Side-chain replacements in a nanobody against a bacterial cupin protein

The target is a bacterial (S)-ureidoglycine aminohydrolase cupin domain-containing protein.

Target sequence: MHGKNLYSSNGGQVLSGIYEVTKGRFKVIYPFHEHATVLDGEVTISDEAGNSVTYGPGDSWFCHQGEVVTWDVKDHLRKTFFVVTVDRFVTVAAQPSEPSRYQIAG

Starting nanobody (VHH), numbered sequentially along the chain: EVQLVESGGGLVQAGGSLRLSCAASGFLSAFDEFGWYRQAPGKQRVVVASIFFSGSTYYPDSVKGRFTISRDNAKNTVYLQMNSLKPEDTAVYYCAKIDYLDGGKFHWGQGTQVTVSS

In silico complex, binder last:
């Protein structure tokens, strides 16, 4: 996976750029809100309820901070992205093996 | 195959400062969160600072204003600046990476000892 940042705010809460993903299946836990648009290739994004959508060039998606999805990239994906971290996404570990990953302050 | 190597620990007097470094190698992404955790003898490992690739940070109240996490993306290195150190900060400090593209899997370093004497 390769990326290039085109913009980053002073506090890092806002980030924009281009991202490339090779073939693979990824379980994604969103640490920020993301708007993304496919430039080339495709990705199938599935939620925990089993809903699934395939995005190709010119298509866009939005995922909320804290959302859990699966990305399935059959060949490659090149996308633009814009992300915002609104609330702090905090991992609170009572034990190193079982952190609390979905706490969103606010 | 992610490797995290901590350095910079040691003995320091109360009120003093230390800077920890964590060199990361292997696959890194914009979805990664890096953090510093500490564990005192007989206690649970707890977060003391974290940072996303975007630069967004978190600190618990016990260290807020004294500790600063930062990231050098060109060197793939994460730092913890610890100021106004107290004996209560004595612990093994661990660097961690949370892989939000792999279900939030944790990767840990080996740890570096920080001892704050009165």

Every structure and outcome described here comes from computational prediction, and no binding has been measured.

1. The first round applies Phe53→Trp/Gly104→Tyr to the starting nanobody, which serves as the template, and predicted binding is greatly reduced. In the template, Phe53 of CDR2 lies against the target's strand residues Asn5 and Leu15, while Gly104 of CDR3 just grazes target Ile29. The variant cannot be placed reliably on the target. Both replacements add bulk, so crowding is a plausible cause, but either could be responsible.

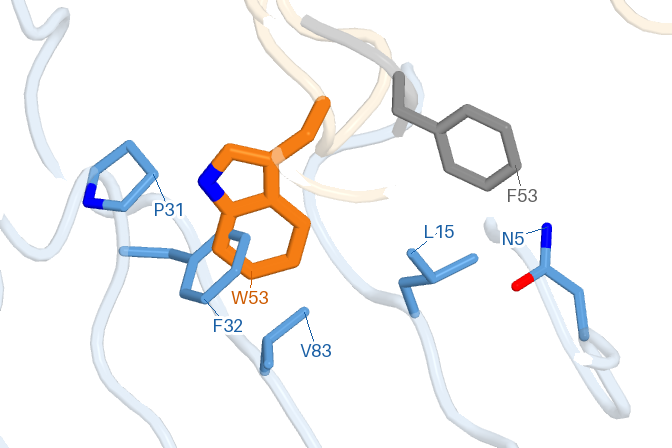
Phe53→Trp, overlaid on the template's pose near target Asn5, Leu15 and Phe32, with the old side chain in gray, the new one in orange and target residues in blue. Here and below, any dashes link polar atoms that lie close in one sampled model; the discussion ignores those that don't recur across predictions.

2. With Ser54→Arg in CDR2, the nanobody is predicted to bind much worse. Ser54 sits against Gly12 in a target loop and forms a hydrogen bond to its backbone. With arginine, no dependable binding mode emerges. A small hydroxyl side chain can approach a main chain closely, and the long, charged arginine probably cannot fit the same space.

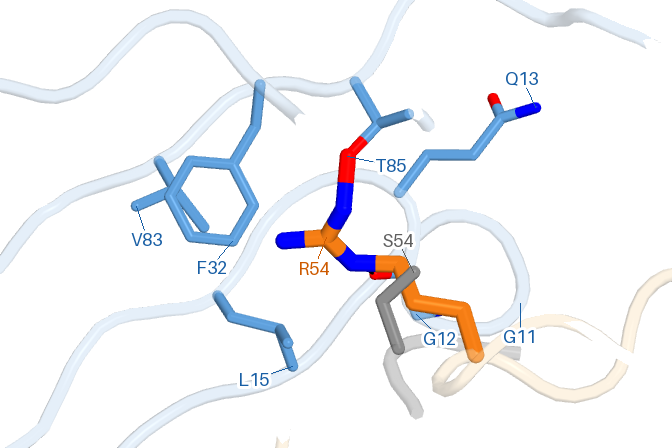
Ser54→Arg beside target Gly11, Gly12, Gln13 and Leu15.

3. The pair Phe27→Ile/Tyr100→Ile underperforms badly in silico. The binder's Phe27, in CDR1, rests on target Met1. Its Tyr100, in CDR3, lies against target Ile29, Pro31 and Phe89 and shares a main-chain hydrogen bond with Ile29. Exchanging both rings for branched aliphatic groups leaves the complex too uncertain to interpret, and the two effects cannot be separated.

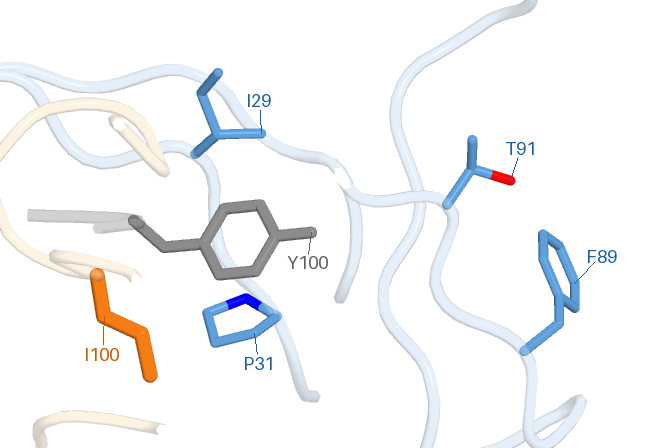
Tyr100→Ile with target Ile29, Pro31, Phe89 and Thr91.

4. Tyr100→Glu, made alone, is predicted to be very harmful. The tyrosine's partners on the target, Ile29, Pro31 and Phe89, are all nonpolar, and the variant finds no convincing position on the target. A likely reason is that a carboxylate here would have to shed water with little polar compensation.

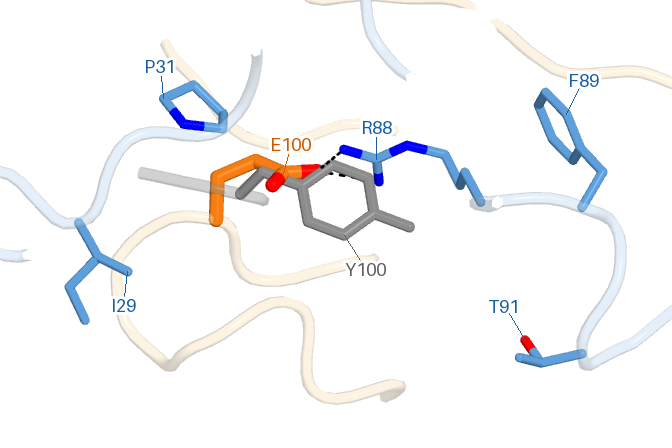
Tyr100→Glu with target Ile29, Pro31, Arg88 and Phe89.

5. Ile51→Gln in CDR2 gives a far poorer predicted binder. Ile51 has no consistent contact with the target, yet the variant's placement becomes unreliable, so interface contacts do not explain the loss. This position commonly faces the nanobody's own core, where a polar amide might unsettle the support for CDR2.

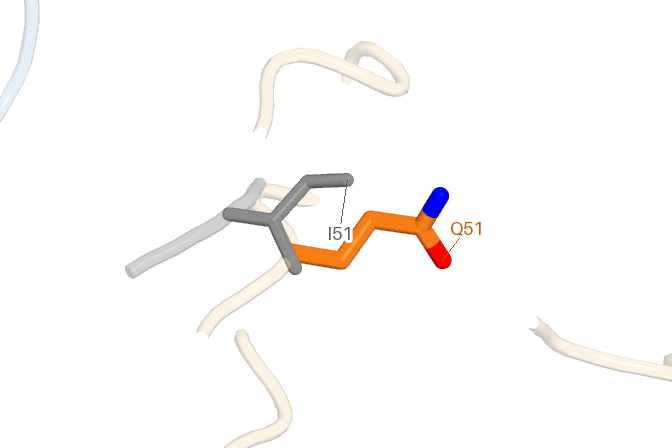
Ile51→Gln, with no target residue near enough to be drawn.

6. After Tyr100→Asp, predicted binding is sharply reduced. The template's contacts with target Ile29, Pro31 and Phe89 give way to a poorly defined complex. Aspartate carries the same charge as glutamate on a shorter arm, and their shared outcome suggests that this nonpolar patch disfavors an acid of either length.

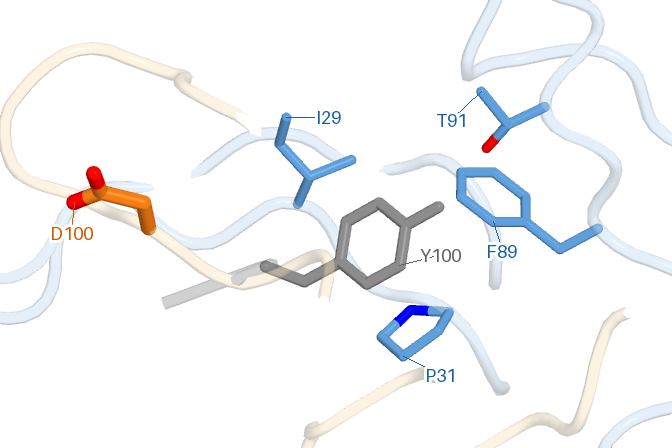
Tyr100→Asp, overlaid on the template's pose near target Ile29, Pro31 and Phe89.

7. The CDR3 variant Ile98→Leu/Gly104→Pro is predicted to bind far worse. In the template, Ile98 touches target Thr91 and Gly104 lies at the edge of target Ile29; the variant has no trustworthy arrangement to compare. Proline restricts the backbone just after binder residues 100 to 103, which hydrogen-bond to a target strand, and may distort them. The altered branching at position 98 could also contribute.

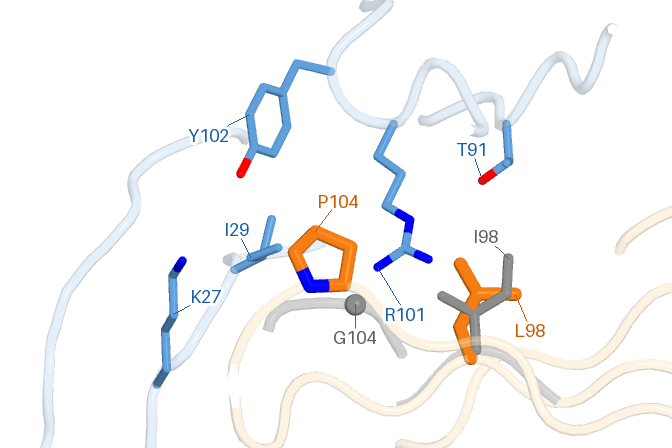
Ile98→Leu/Gly104→Pro, overlaid on the template's pose near target Lys27, Ile29 and Thr91.

8. Phe52→Leu in CDR2 outperforms the starting nanobody in silico, and this variant becomes the template. Phenylalanine lies against target Pro31 and Phe89, whereas leucine meets the target's loop residues Thr85 and Arg88. Leucine keeps the position hydrophobic but is smaller and has no rigid ring, which may let CDR2 settle more comfortably against this loop.

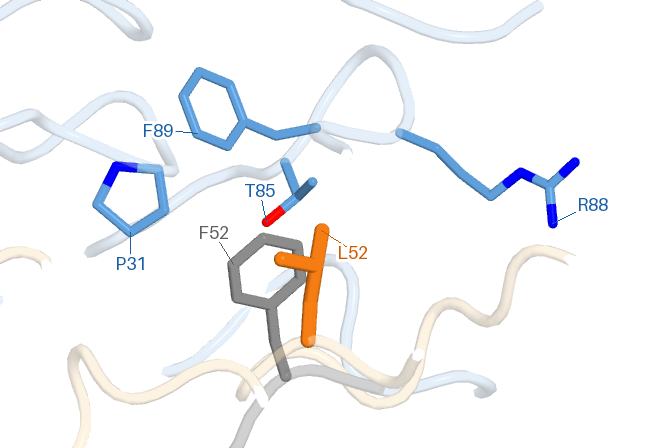
Phe52→Leu among target Pro31, Thr85, Arg88 and Phe89.

9. Phe31→Tyr in CDR1 is predicted to be helpful and joins Leu52 in the template. Phe31 sits among target Val28, Tyr30, Pro31, Phe32 and Trp71. Tyrosine keeps Phe32 and Trp71 as partners, also meets target Tyr19 and Glu34, and forms hydrogen bonds to the strand residues Glu34 and Lys79. The site appears to combine aromatic walls with polar groups that a ring-mounted hydroxyl can satisfy. Elsewhere, the binder's Ile98 picks up target Thr91 and its Phe106 picks up Val92 and Ala93, while its Trp108 leaves Pro96.

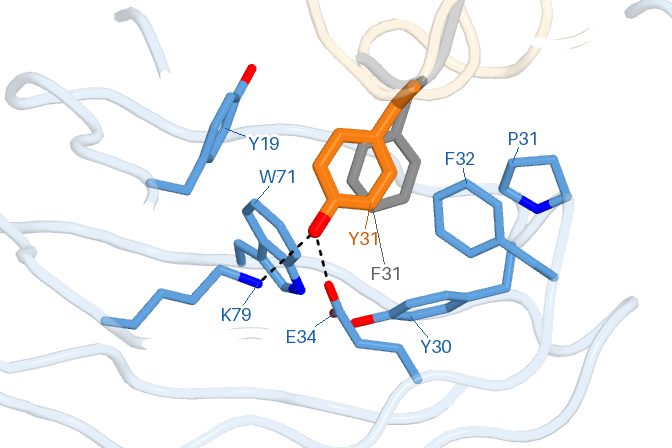
Phe31→Tyr among target Tyr19, Phe32, Glu34, Trp71 and Lys79.

10. Leu52→Tyr makes a much poorer predicted binder, so leucine stays. In the current template Leu52 touches target Phe89, and tyrosine does too, but the nanobody shifts on the target. The binder's Ser54 loses its hydrogen bond to the Gly12 backbone and its contact with Leu15, and its Tyr37 loses a hydrogen bond to the Thr91 backbone. Binder Leu101 gains contact with target Tyr19. Since leucine also outranks phenylalanine, an aromatic ring at position 52 seems too bulky for the best seating.

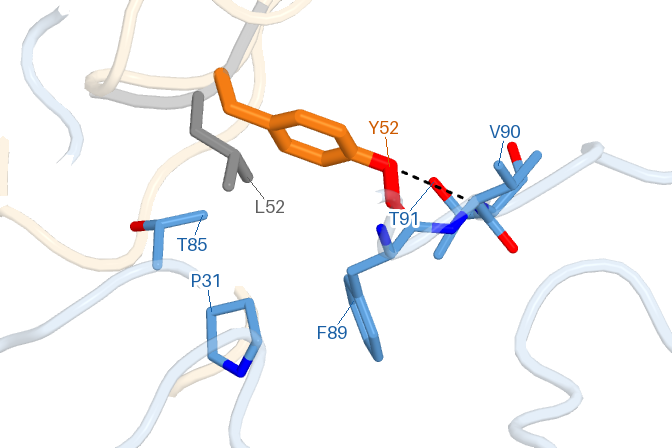
Leu52→Tyr with target Pro31, Thr85, Phe89 and Val90.

11. With Tyr59→Phe, predicted binding is essentially unchanged, and the template keeps tyrosine. Neither side chain at this CDR2 position engages the target consistently, although binder Val47 gains a contact with target Val90 in the variant. The hydroxyl of Tyr59 apparently matters little to the interface.

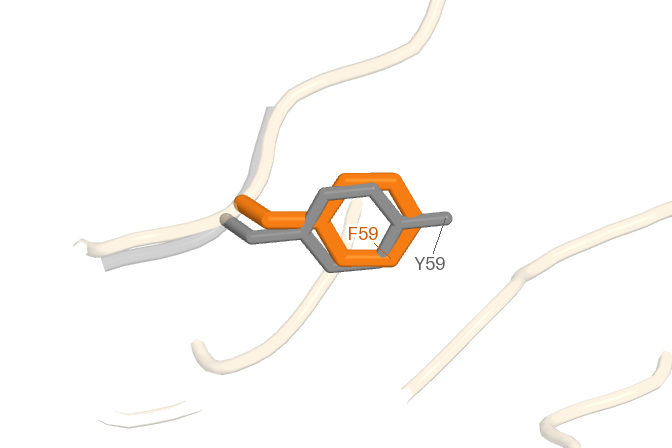
Tyr59→Phe, with no target residue close enough to appear.

12. Together, Ser50→Tyr/Ser56→Glu in CDR2 are predicted to be strongly harmful. Ser50 makes no persistent target contact, and Ser56 only brushes the target's loop residues Gly11, Gly12 and Thr85. The variant's position on the target is uncertain. A large ring at 50 or a new charge at 56 might disturb the neighboring contacts, but this round cannot distinguish the two.

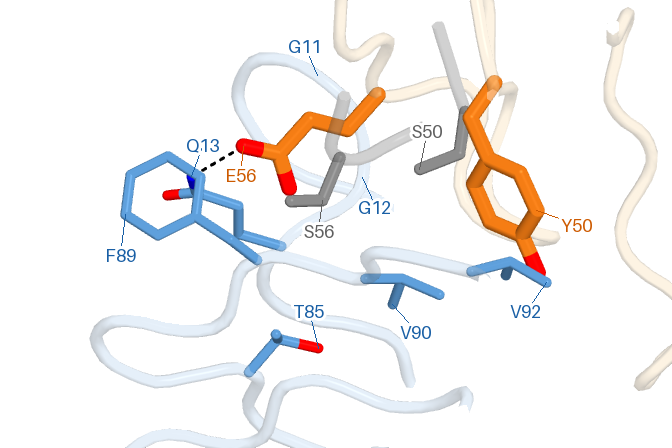
Ser50→Tyr/Ser56→Glu near target Gly11, Gly12, Thr85, Phe89 and Val90.

13. The variant Ser54→Thr/Phe106→Val is predicted to bind better, and both replacements enter the template. Thr54 preserves serine's hydrogen bond to the target's Gly12 backbone and its contact with Leu15, and now leans on Phe32 instead of Gly12. Its extra methyl group plausibly suits those nonpolar neighbors while adding far less bulk than arginine. In CDR3, Phe106 lies along target Thr91, Val92, Ala93 and Ser100, whereas valine has no lasting contact. The pair can evidently afford that loss, but neither replacement can be credited alone.

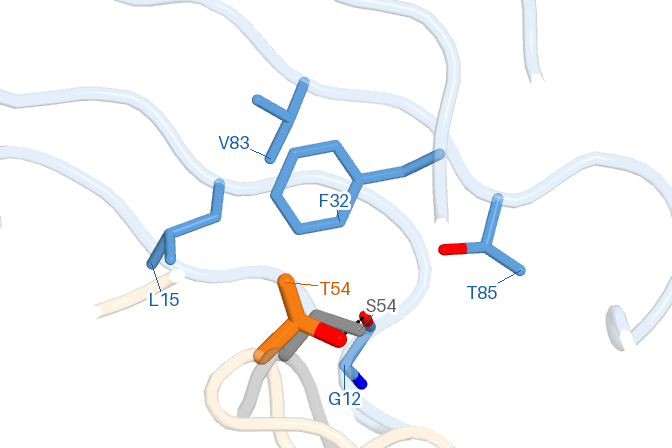
Ser54→Thr with target Gly12, Leu15 and Phe32.

14. Tyr31→Gly underperforms the template by a wide margin in silico. Tyr31 is surrounded by target Tyr19, Pro31, Phe32, Glu34 and Trp71 and hydrogen-bonds to Glu34 and Lys79. Glycine has no side chain to offer, and no well-defined complex results. Emptying this site probably removes an anchor and may also loosen CDR1.

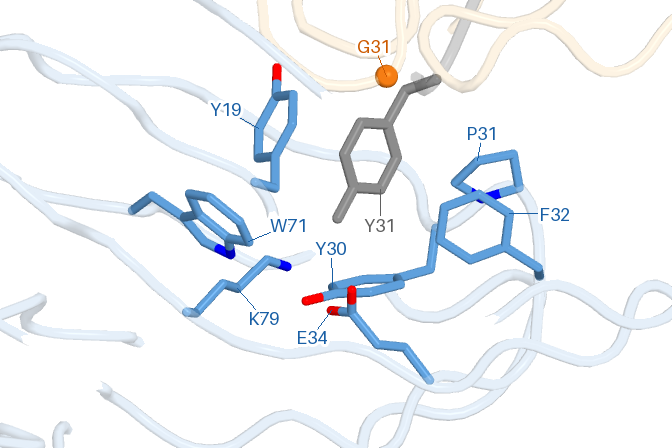
Tyr31→Gly among target Tyr19, Pro31, Phe32, Glu34, Trp71 and Lys79.

15. For Tyr31→Asn, predicted binding is severely reduced. The nanobody no longer docks in a reliable way. Asparagine can form hydrogen bonds, but it is probably too short to reach target Glu34 and Lys79 as tyrosine does, and it has no ring to set against Phe32 and Trp71. Polarity alone seems insufficient here.

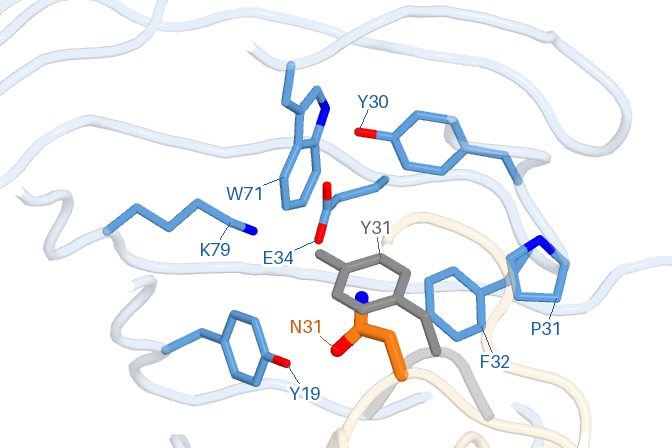
Tyr31→Asn, overlaid on the template's pose near target Phe32, Glu34, Trp71 and Lys79.

16. Ala30→Arg/Tyr31→His in CDR1 yields a far poorer predicted binder. The template's Ala30 rests on target Tyr19, next to the Tyr31 site, and the variant's contacts cannot be assigned with confidence. Histidine is aromatic and polar but has a shorter reach than tyrosine, while arginine puts a long, charged chain in place of a methyl group. Either change, or both, could account for the result.

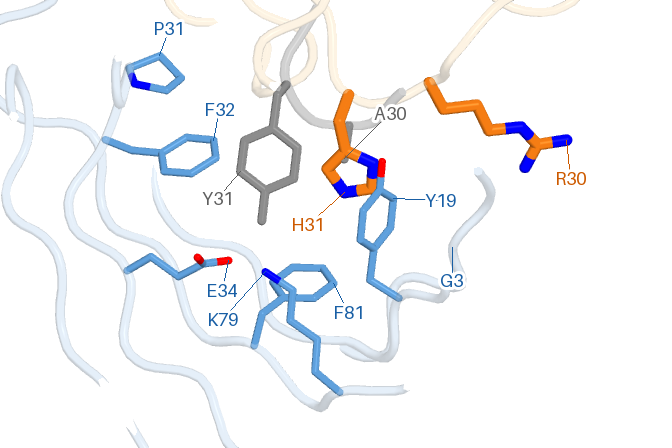
Ala30→Arg/Tyr31→His near target Tyr19, Phe32, Glu34 and Lys79.

17. Carrying Tyr100→Leu, the nanobody is predicted to bind much worse. Leucine retains the main-chain hydrogen bond with target Ile29 and the contact with Pro31, but its packing moves from Ile29 and Phe89 to Thr91. The binder's Glu33 gains a hydrogen bond to the Thr91 backbone, and its Tyr37 both touches target Val92 and bonds to that residue's backbone. Meanwhile, binder Tyr31 stops packing against target Glu34. A disturbed Tyr31 site may contribute, though these changes do not clearly explain so large a loss.

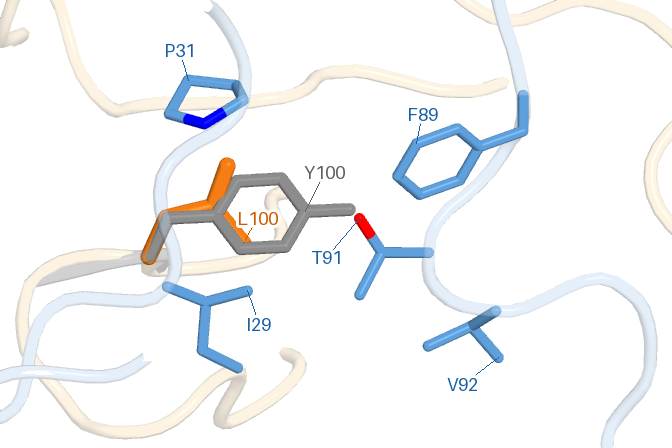
Tyr100→Leu with target Ile29, Pro31, Phe89, Thr91 and Val92.

18. Tyr100→Gly is predicted to be harmless but brings no clear gain, so the template keeps tyrosine. The ring's contacts with target Ile29, Pro31 and Phe89 disappear, the main-chain hydrogen bond with Ile29 survives, and binder Glu33 gains a hydrogen bond to the target's Thr91 backbone. The ring therefore appears dispensable in this template. Leucine and the acids may fare poorly because of what they introduce, an ill-fitting shape or a charge, more than because of what they remove.

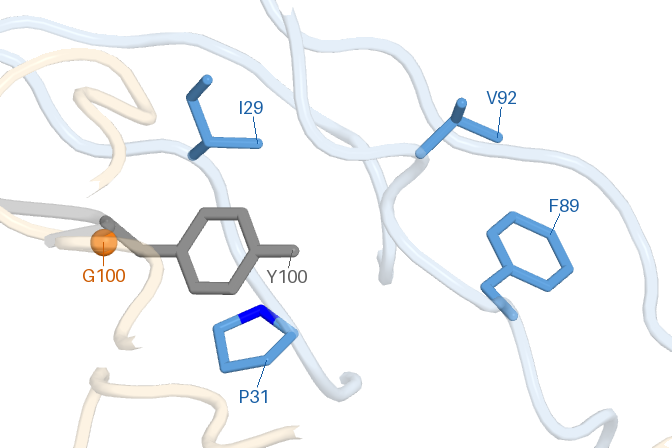
Tyr100→Gly with target Ile29, Pro31, Phe89 and Val92.

The highest-ranked design of the series carries Phe31→Tyr/Phe52→Leu/Ser54→Thr/Phe106→Val. It is predicted to bind far better than the starting nanobody, and its interface is modelled with confidence.

Its sequence: EVQLVESGGGLVQAGGSLRLSCAASGFLSAYDEFGWYRQAPGKQRVVVASILFTGSTYYPDSVKGRFTISRDNAKNTVYLQMNSLKPEDTAVYYCAKIDYLDGGKVHWGQGTQVTVSS

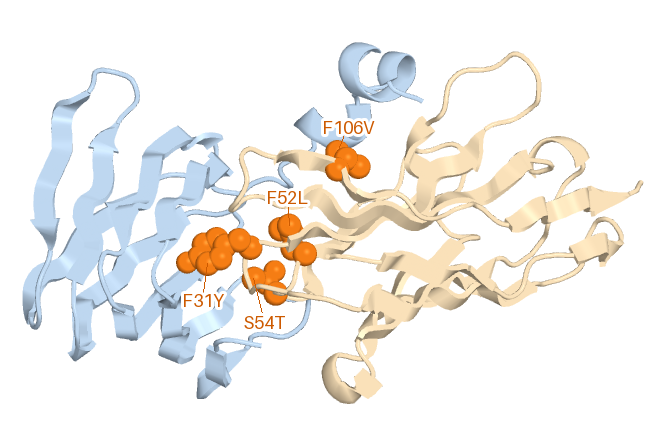
The whole final complex, with the target in pale blue, the nanobody in pale orange and the side chains that differ from the start as orange spheres.

The predictions favor a binder with tyrosine at position 31, its ring among target Tyr19, Pro31, Phe32 and Trp71 and its hydroxyl reaching Glu34 and Lys79. In CDR2 they favor leucine over an aromatic ring at 52, and a small hydroxyl side chain at 54 to bond with the target's Gly12 backbone. Threonine there ranks best, though it is tested only alongside Val106. The binder's Ala30, Phe53 and Tyr58 add packing against target Tyr19, Leu15 and Val90, respectively, and its framework Trp108 meets target Glu98.

CDR3 holds on largely through its main chain in the model. Binder residues 100 to 103 hydrogen-bond to the target strand at Lys27 and Ile29, while the hydrophobic side chain of Leu101 lies against target Phe26, Val28 and Trp71. Position 100 accepts tyrosine or glycine, but leucine and the acids are disfavored.

The predictions also argue against glycine or asparagine at 31, tyrosine at 52, arginine at 54, and glutamine at 51, even though that position has no regular contact with the target. Larger residues at 30, 50, 53, 56 and 104, histidine at 31, isoleucine at 27 or 100, and leucine at 98 all deserve caution, although each is seen only as half of an unfavorable pair.